# Mutating a nanobody against alpha-galactosidase

The target is alpha-galactosidase from Mesangiospermae: MTKETVEILTNKEVIAVNQDPLGVQAKKVRMEGDLEIWAGPLSGYRTAVVLLNRAKMGEPTTIIANWDDLAIPPNMLMEARDLWKHETLKEPIQDKLNVNVGPHSCRMFILTPILPVA

The starting nanobody, numbered sequentially rather than by an antibody scheme: QVQLVESGGGLVQAGGSLRLSCAASESLSSFRAMGWFRQAPGPEREFVATILLDSGSTYYRNSVKGRFTISRDNAKNTVYLQMNNMKPEDTAVYYCAALLKGGRYDLSGGAYWGQGTQVTVSS

Folding the sequences together gives this model.
Amino acid sequence: MTKETVEILTNKEVIAVNQDPLGVQAKKVRMEGDLEIWAGPLSGYRTAVVLLNRAKMGEPTTIIANWDDLAIPPNMLMEARDLWKHETLKEPIQDKLNVNVGPHSCRMFILTPILPVA
Amino acid sequence: QVQLVESGGGLVQAGGSLRLSCAASESLSSFRAMGWFRQAPGPEREFVATILLDSGSTYYRNSVKGRFTISRDNAKNTVYLQMNNMKPEDTAVYYCAALLKGGRYDLSGGAYWGQGTQVTVSS
């Protein structure tokens, strides 16, 4: 499977997030060079996050999405589902999502609060 | 229908301690998580502490780490928040919250709140 095919699949996943009952599209919330963070709310106070490395080549680069970038309240405890690997991270995360992303690649997560946010 | 009843709030001097209790109407094994939130004068409730009821793992807001401890008593269906070395900025209404196993708050009605208990820390 080529890197262009991965980009096409990424677009389909962005479209699927957009079809959530909440009806809110993901937005680019941060861009630094070839690195992009896209995020949007989902039903149930969840947050979809896409971490994109647009570099054509090179080493994987760490992308950090802070809760501030994602409009998640500070210190909020979130369960992270990695949609690329089809697995849930073993431990909940707090304050930031920290991911290595290879060139011409993306990673996608669904963040779900462990307790309600009022 | 789950009910959560908070108790233990009150007035305390800075540097003092209080222990909050949250009694649940069901066994704690029914819940994925329980925890505490607080609302100071202002618009929003803020996270304070969570306990995951299967593993016993605990998580805290950074500003309360080392001062507050969340714990549980399964026999009494009760979760506690021990608040030590209290500061004026801890003044708030404290709310207990619980999430049923398999529930998602706002999607399936599996999340519950208590009525709140006032905590006031005087200088």
């Amino acid at each position: 499977m080529t890197k262009e095919t991965v980009e096409i699949l990424t677009n389909k996943e962005v479209i699927a997030v957009n079809q959530d009952p909440l009806g809110v599209q993901a937005k680019k919330v941060r861009m630094e060079g070839d690195l992009e963070i896209w995020a949007g709310p989902l039903s149930g106070y969840r947050t979809a996050v896409v971490l994109l490395n647009r570099a054509k080549m090179g080493e994987p680069t760490t992308i950090i999405a802070n809760w501030d970038d994602l409009a998640i309240p500070p210190n909020m405890l979130m369960e992270a589902r990695d949609l690329w690997k089809h697995e849930t991270l073993k431990e909940p995360i707090q304050d930031k999502l920290n991911v290595n992303v290879g060139p011409h690649s993306c990673r996608m997560f669904i963040l779900t609060p462990i307790l309600p946010v009022a | 229908q789950v009910q959560l009843v908070e108790s233990g709030g009150g007035l305390v001097q800075a540097g003092g301690s209080l222990r909050l209790s949250c009694a649940a109407s069901e066994s704690l094994s029914s819940f994925r998580a329980m925890g505490w939130f607080r609302q100071a004068p202002g618009p929003e409730r803020e996270f304070v502490a969570t306990i995951l009821l299967d593993s016993g793992s605990t998580y805290y807001r950074n500003s309360v780490k080392g001062r507050f401890t969340i714990s549980r008593d399964n026999a009494k269906n009760t979760v506690y928040l021990q608040m030590n070395n209290m500061k004026p900025e801890d003044t708030a209404v404290y709310y207990c919250a619980a999430l049923l196993k398999g529930g998602r708050y706002d999607l399936s009605g599996g999340a519950y709140w208590g009525q709140g208990t006032q905590v006031t820390v005087s200088s």

Every structure and binding outcome here comes from prediction, and nothing has been measured.

## L107->W

The mutant L107->W, in CDR3, ranks far lower than the starting nanobody, which remains the working design. The leucine has no consistent contact with the target, yet with tryptophan the complex cannot be modelled reliably. No lost contact explains this, though the large ring may not fit beside the interface.

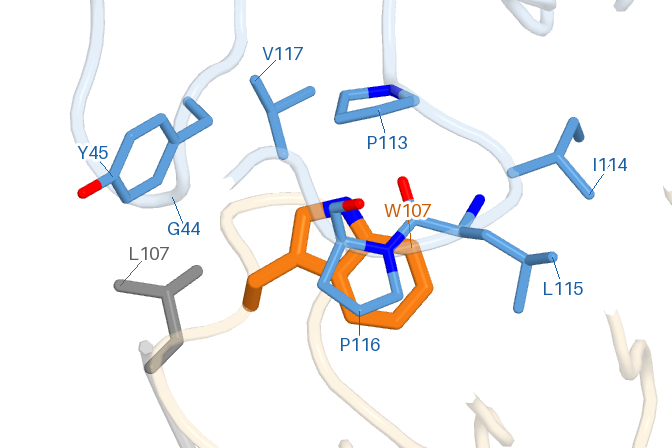
L107->W laid onto the earlier pose, with the old side chain gray, the new one orange and target residues, including Y45 and P113 to V117, blue. These views use one predicted model apiece and draw its polar contacts as dashes; the discussion ignores those that don't recur across predictions.

## T50->L

In CDR2, T50->L ranks lower than the working design. The threonine rests against the target's L77 and L115, while the mutant has no dependable placement. Leucine suits such greasy neighbours chemically, so its extra size is the likelier problem.

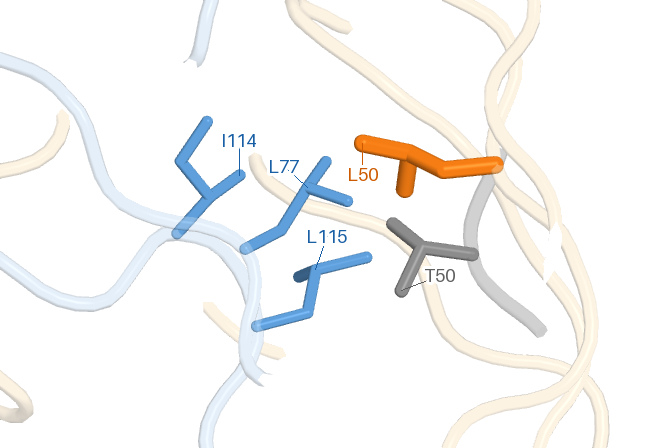
T50->L beside target residues L77, I114 and L115.

## R32->G

R32->G lowers the ranking. This CDR1 arginine forms a salt bridge with the target's E79, and with glycine the binding mode becomes uncertain. Glycine removes the positive charge and may also loosen the loop.

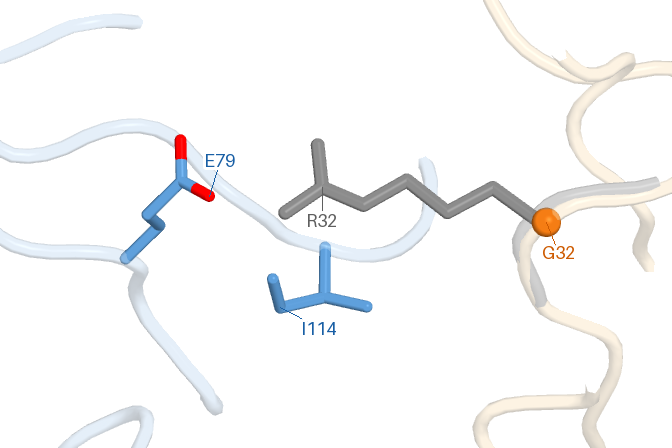
R32->G laid onto the earlier pose, with target residues E79 and I114.

## A98->T

With A98->T in CDR3, the nanobody ranks far higher, and this mutant becomes the working design. Alanine only grazes the target's L115, and threonine lightly touches both L115 and P116.

More happens around it. The binder's L99 now packs against that same pair, and its F37 reaches the target's A118. Meanwhile, backbone hydrogen bonds from the binder's Y60 and N62 to the target's Q94 and N75 disappear, as does the packing of binder Y105 on target L115. The branched threonine may settle CDR3 against the target's hydrophobic C-terminal tail, a gain that seems to outweigh those losses.

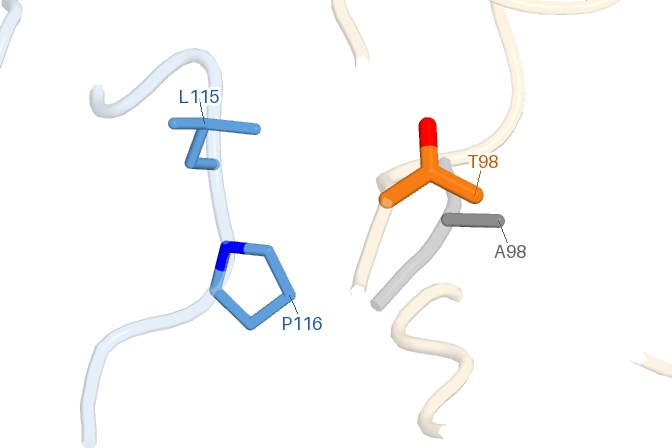
A98->T next to target residues L115 and P116.

## R32->K

The conservative swap R32->K ranks lower than the new working design. Lysine keeps the salt bridge to the target's E79, although the binder's Y105 loses its packing against target P113. Positive charge alone is apparently not enough at position 32. Arginine's longer reach and broad, flat tip may matter too, and neither lysine nor glycine offers them.

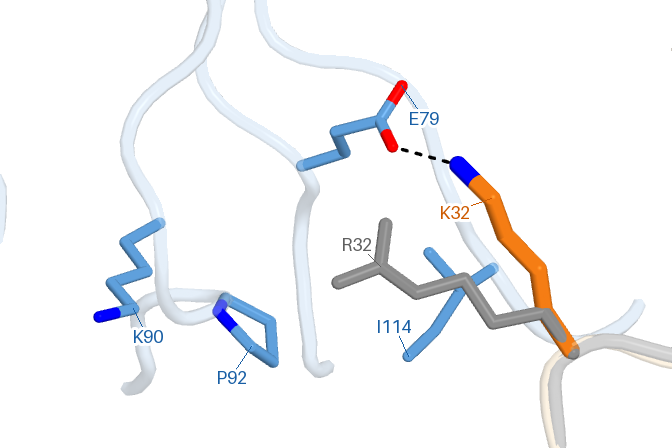
R32->K with target residues E79, K90, P92 and I114.

## G103->S

G103->S leaves the ranking about where it was and is not carried forward. Neither residue at this CDR3 position holds a steady contact with the target. Elsewhere, the binder's D106 gains a hydrogen bond to the backbone of target G44, while its A33 stops packing on target L115. These shifts may cancel out or simply matter little.

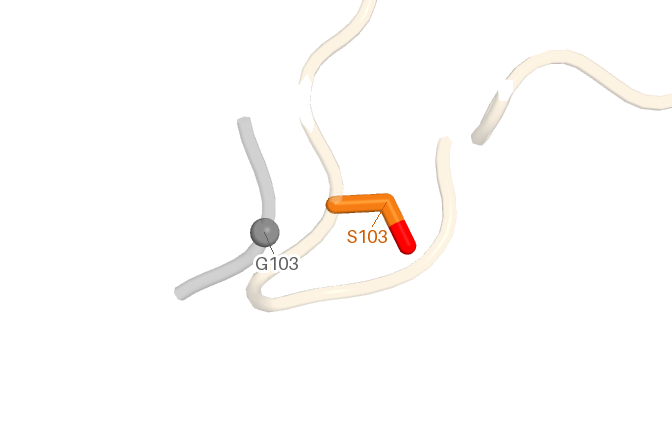
G103->S, with no target residue near enough to draw.

## L52->V

Shortening a CDR2 side chain with L52->V ranks higher, so the mutation joins A98->T in the working design. Valine sits against the target's P92 just as leucine does. What is new is that the binder's S55 and S57 form hydrogen bonds to target E91, and its A33 meets target I114. A plausible reading is that the smaller residue keeps the hydrophobic contact while letting its neighbours move closer.

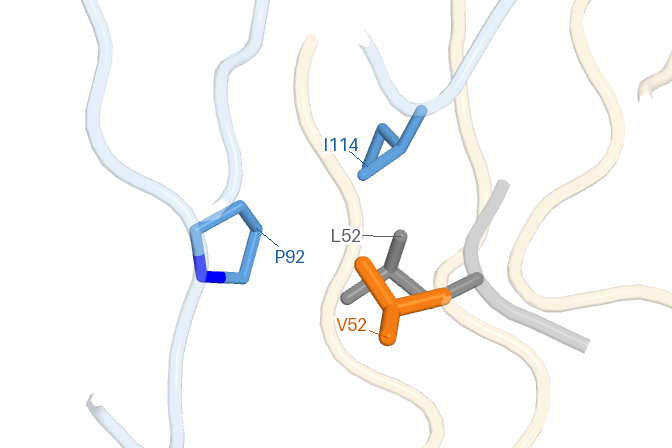
L52->V beside target residues P92 and I114.

## V52->F

At the same position, V52->F ranks far lower, and valine stays. In place of valine's contact with the target's P92, there is no trustworthy docked arrangement at all. Taken together, valine, leucine and phenylalanine suggest that room here is limited and a compact side chain fits best.

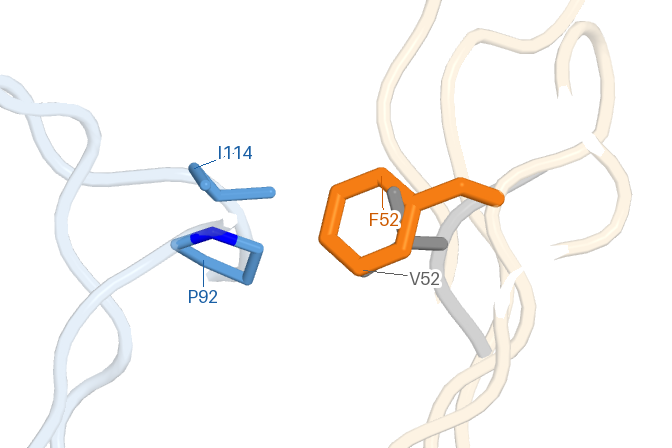
V52->F beside target residues P92 and I114.

## G35->K

The CDR1 mutation G35->K sends the design far lower in the ranking. Glycine just brushes the target's L115, and the lysine mutant cannot be placed with confidence. Lysine probably forces both bulk and an unpaired charge into a tight, nonpolar spot.

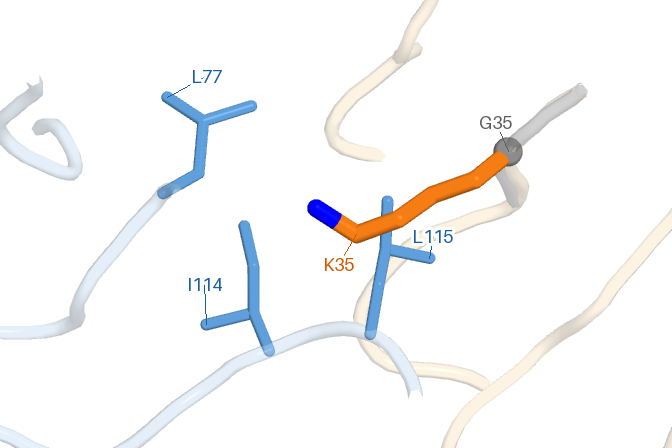
G35->K laid onto the earlier pose, with target residues L77, I114 and L115.

## A33->T

A33->T, nearby in CDR1, ranks far lower than the working design. Alanine's methyl group nestles against the target's I114 and L115, whereas threonine yields no convincing complex. The substitution that helps at position 98 may crowd this closer contact, or bury a hydroxyl without a partner.

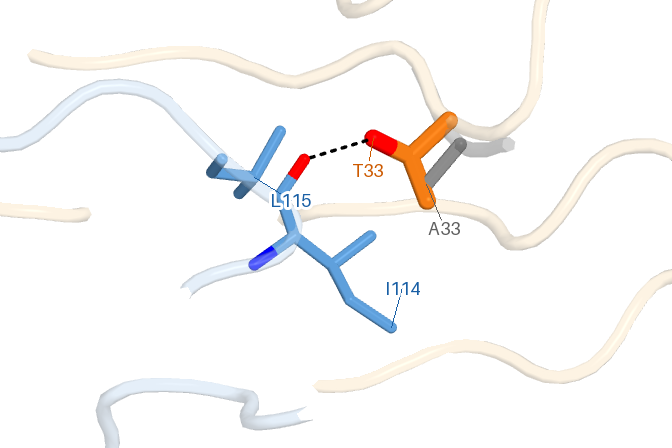
A33->T next to target residues I114 and L115.

## T98->A

Restoring the original residue with T98->A ranks far lower, so threonine is kept. It touches the target's L115 and P116 only lightly, but without it the predicted binding mode is now unclear. This supports the idea that T98 helps shape CDR3, and it shows that V52 cannot make up for its absence.

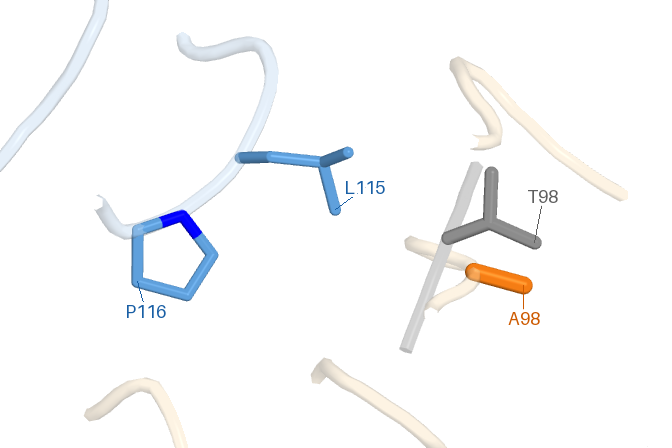
T98->A next to target residues L115 and P116.

## Y105->F

Removing a hydroxyl with Y105->F gives a mutant that ranks lower. The CDR3 tyrosine lies against the target's Y45, P113, P116 and V117, and makes a hydrogen bond to the V117 backbone. Phenylalanine keeps the ring but has no lasting contact with the target. The hydroxyl may therefore help to position the whole side chain in this design.

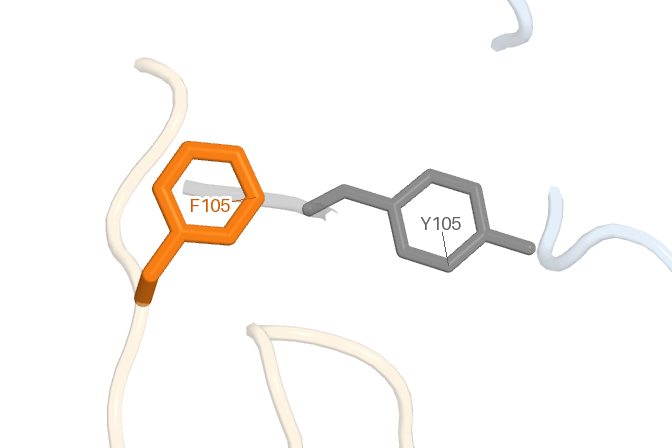
Y105->F with the old binder laid onto the new pose, and no target residue near enough to draw.

## A97->V

A97->V, at the base of CDR3, ranks far lower. Alanine packs directly on the target's P116, and with valine the prediction finds no reliable fit. The added methyl groups probably take up space that the proline needs.

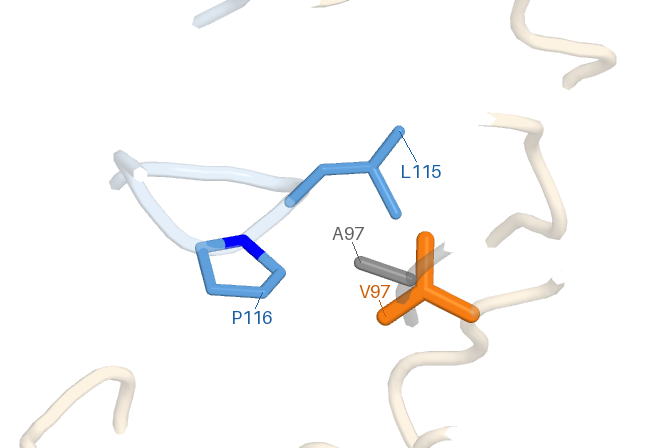
A97->V with target residues L115 and P116.

## D106->N

The mutant D106->N ranks roughly level with the working design, which keeps its aspartate. That CDR3 residue skims the target's Y45, and asparagine makes similarly faint contact with G44 and Y45. The negative charge seems to contribute little here.

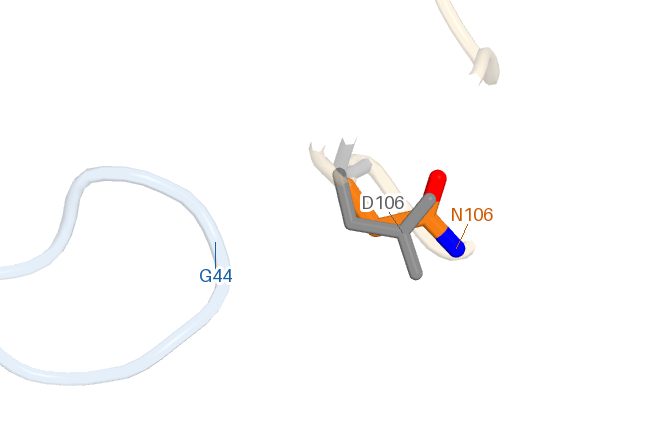
D106->N near target residue G44.

## S55->K

In CDR2, S55->K ranks far lower. Serine forms a hydrogen bond with the target's E91. One might expect lysine to make a salt bridge there, but it bonds to the backbone of target K90 instead. Its long side chain probably overshoots a partner that the short serine reaches well.

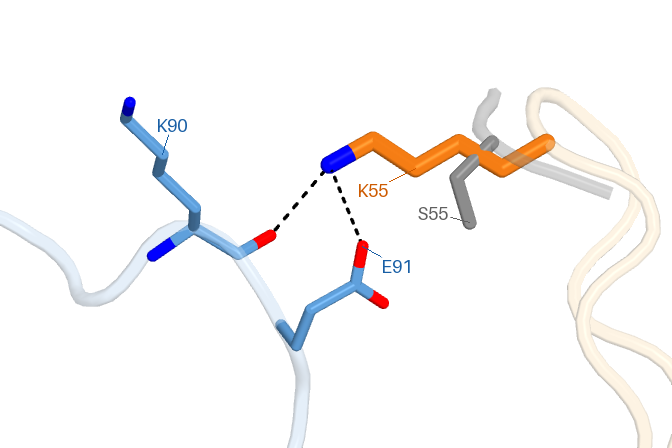
S55->K with target residues K90 and E91.

## T50->A

T50->A ranks higher and is carried into the working design. Where threonine packs against the target's L77 and L115, alanine makes only glancing contact, and the binder's Y59 gains a hydrogen bond to the backbone of target P92. Since leucine at position 50 ranks lower than threonine in the starting design, smaller appears to be better here, perhaps because it lets CDR2 seat more closely.

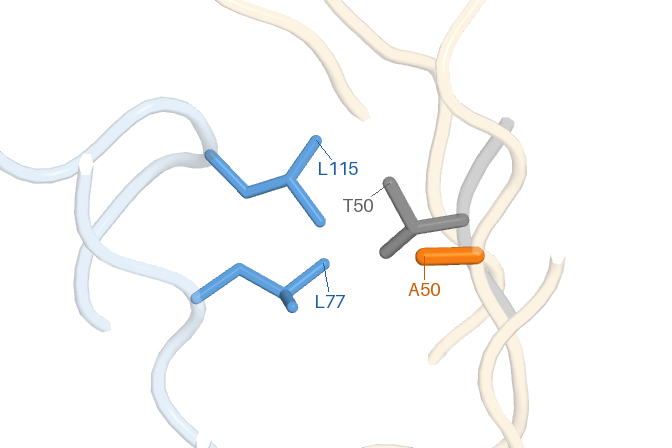
T50->A beside target residues L77 and L115.

## T50->A + L52->V + A98->T

The best design overall carries T50->A + L52->V + A98->T. It ranks far higher than the starting nanobody, and its interface is predicted with confidence.

Its sequence is: QVQLVESGGGLVQAGGSLRLSCAASESLSSFRAMGWFRQAPGPEREFVAAIVLDSGSTYYRNSVKGRFTISRDNAKNTVYLQMNNMKPEDTAVYYCATLLKGGRYDLSGGAYWGQGTQVTVSS

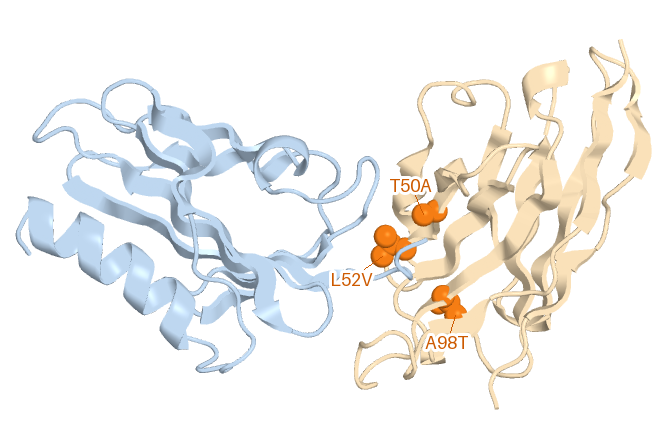
The whole final complex, with the target pale blue, the binder pale orange and the side chains that differ from the start shown as orange spheres.

## What this target wants from a binder

The predictions favor a close, nonpolar fit around the target's tail, from I114 to A118. The binder supplies it with A33, A97, L99 and A111, along with the framework aromatics F37 and W113. Threonine is strongly preferred to alanine at binder position 98, despite its light contact. Tyrosine is preferred to phenylalanine at 105, where in the final model it packs against target G44, Y45, R46, T112 and P113, though without its earlier hydrogen bond.

Around the target's K90 to Q94 loop, the models favor compact CDR2 residues and well-placed hydrogen bonds. That means alanine at binder position 50, valine at 52 against target P92, and serines at 55 and 57 reaching target E91, with the binder's Y59 lying across target L77, P92 and Q94. Of the residues tried at binder position 32, arginine is the best partner for the target's E79.

What the predictions most consistently disfavor is added bulk: the larger residues tried at binder positions 33, 35, 50, 52, 55, 97 and 107 all rank lower. The mild swaps at 103 and 106 make little difference. Better predicted binding comes here from small adjustments that appear to help neighbouring residues reach the target.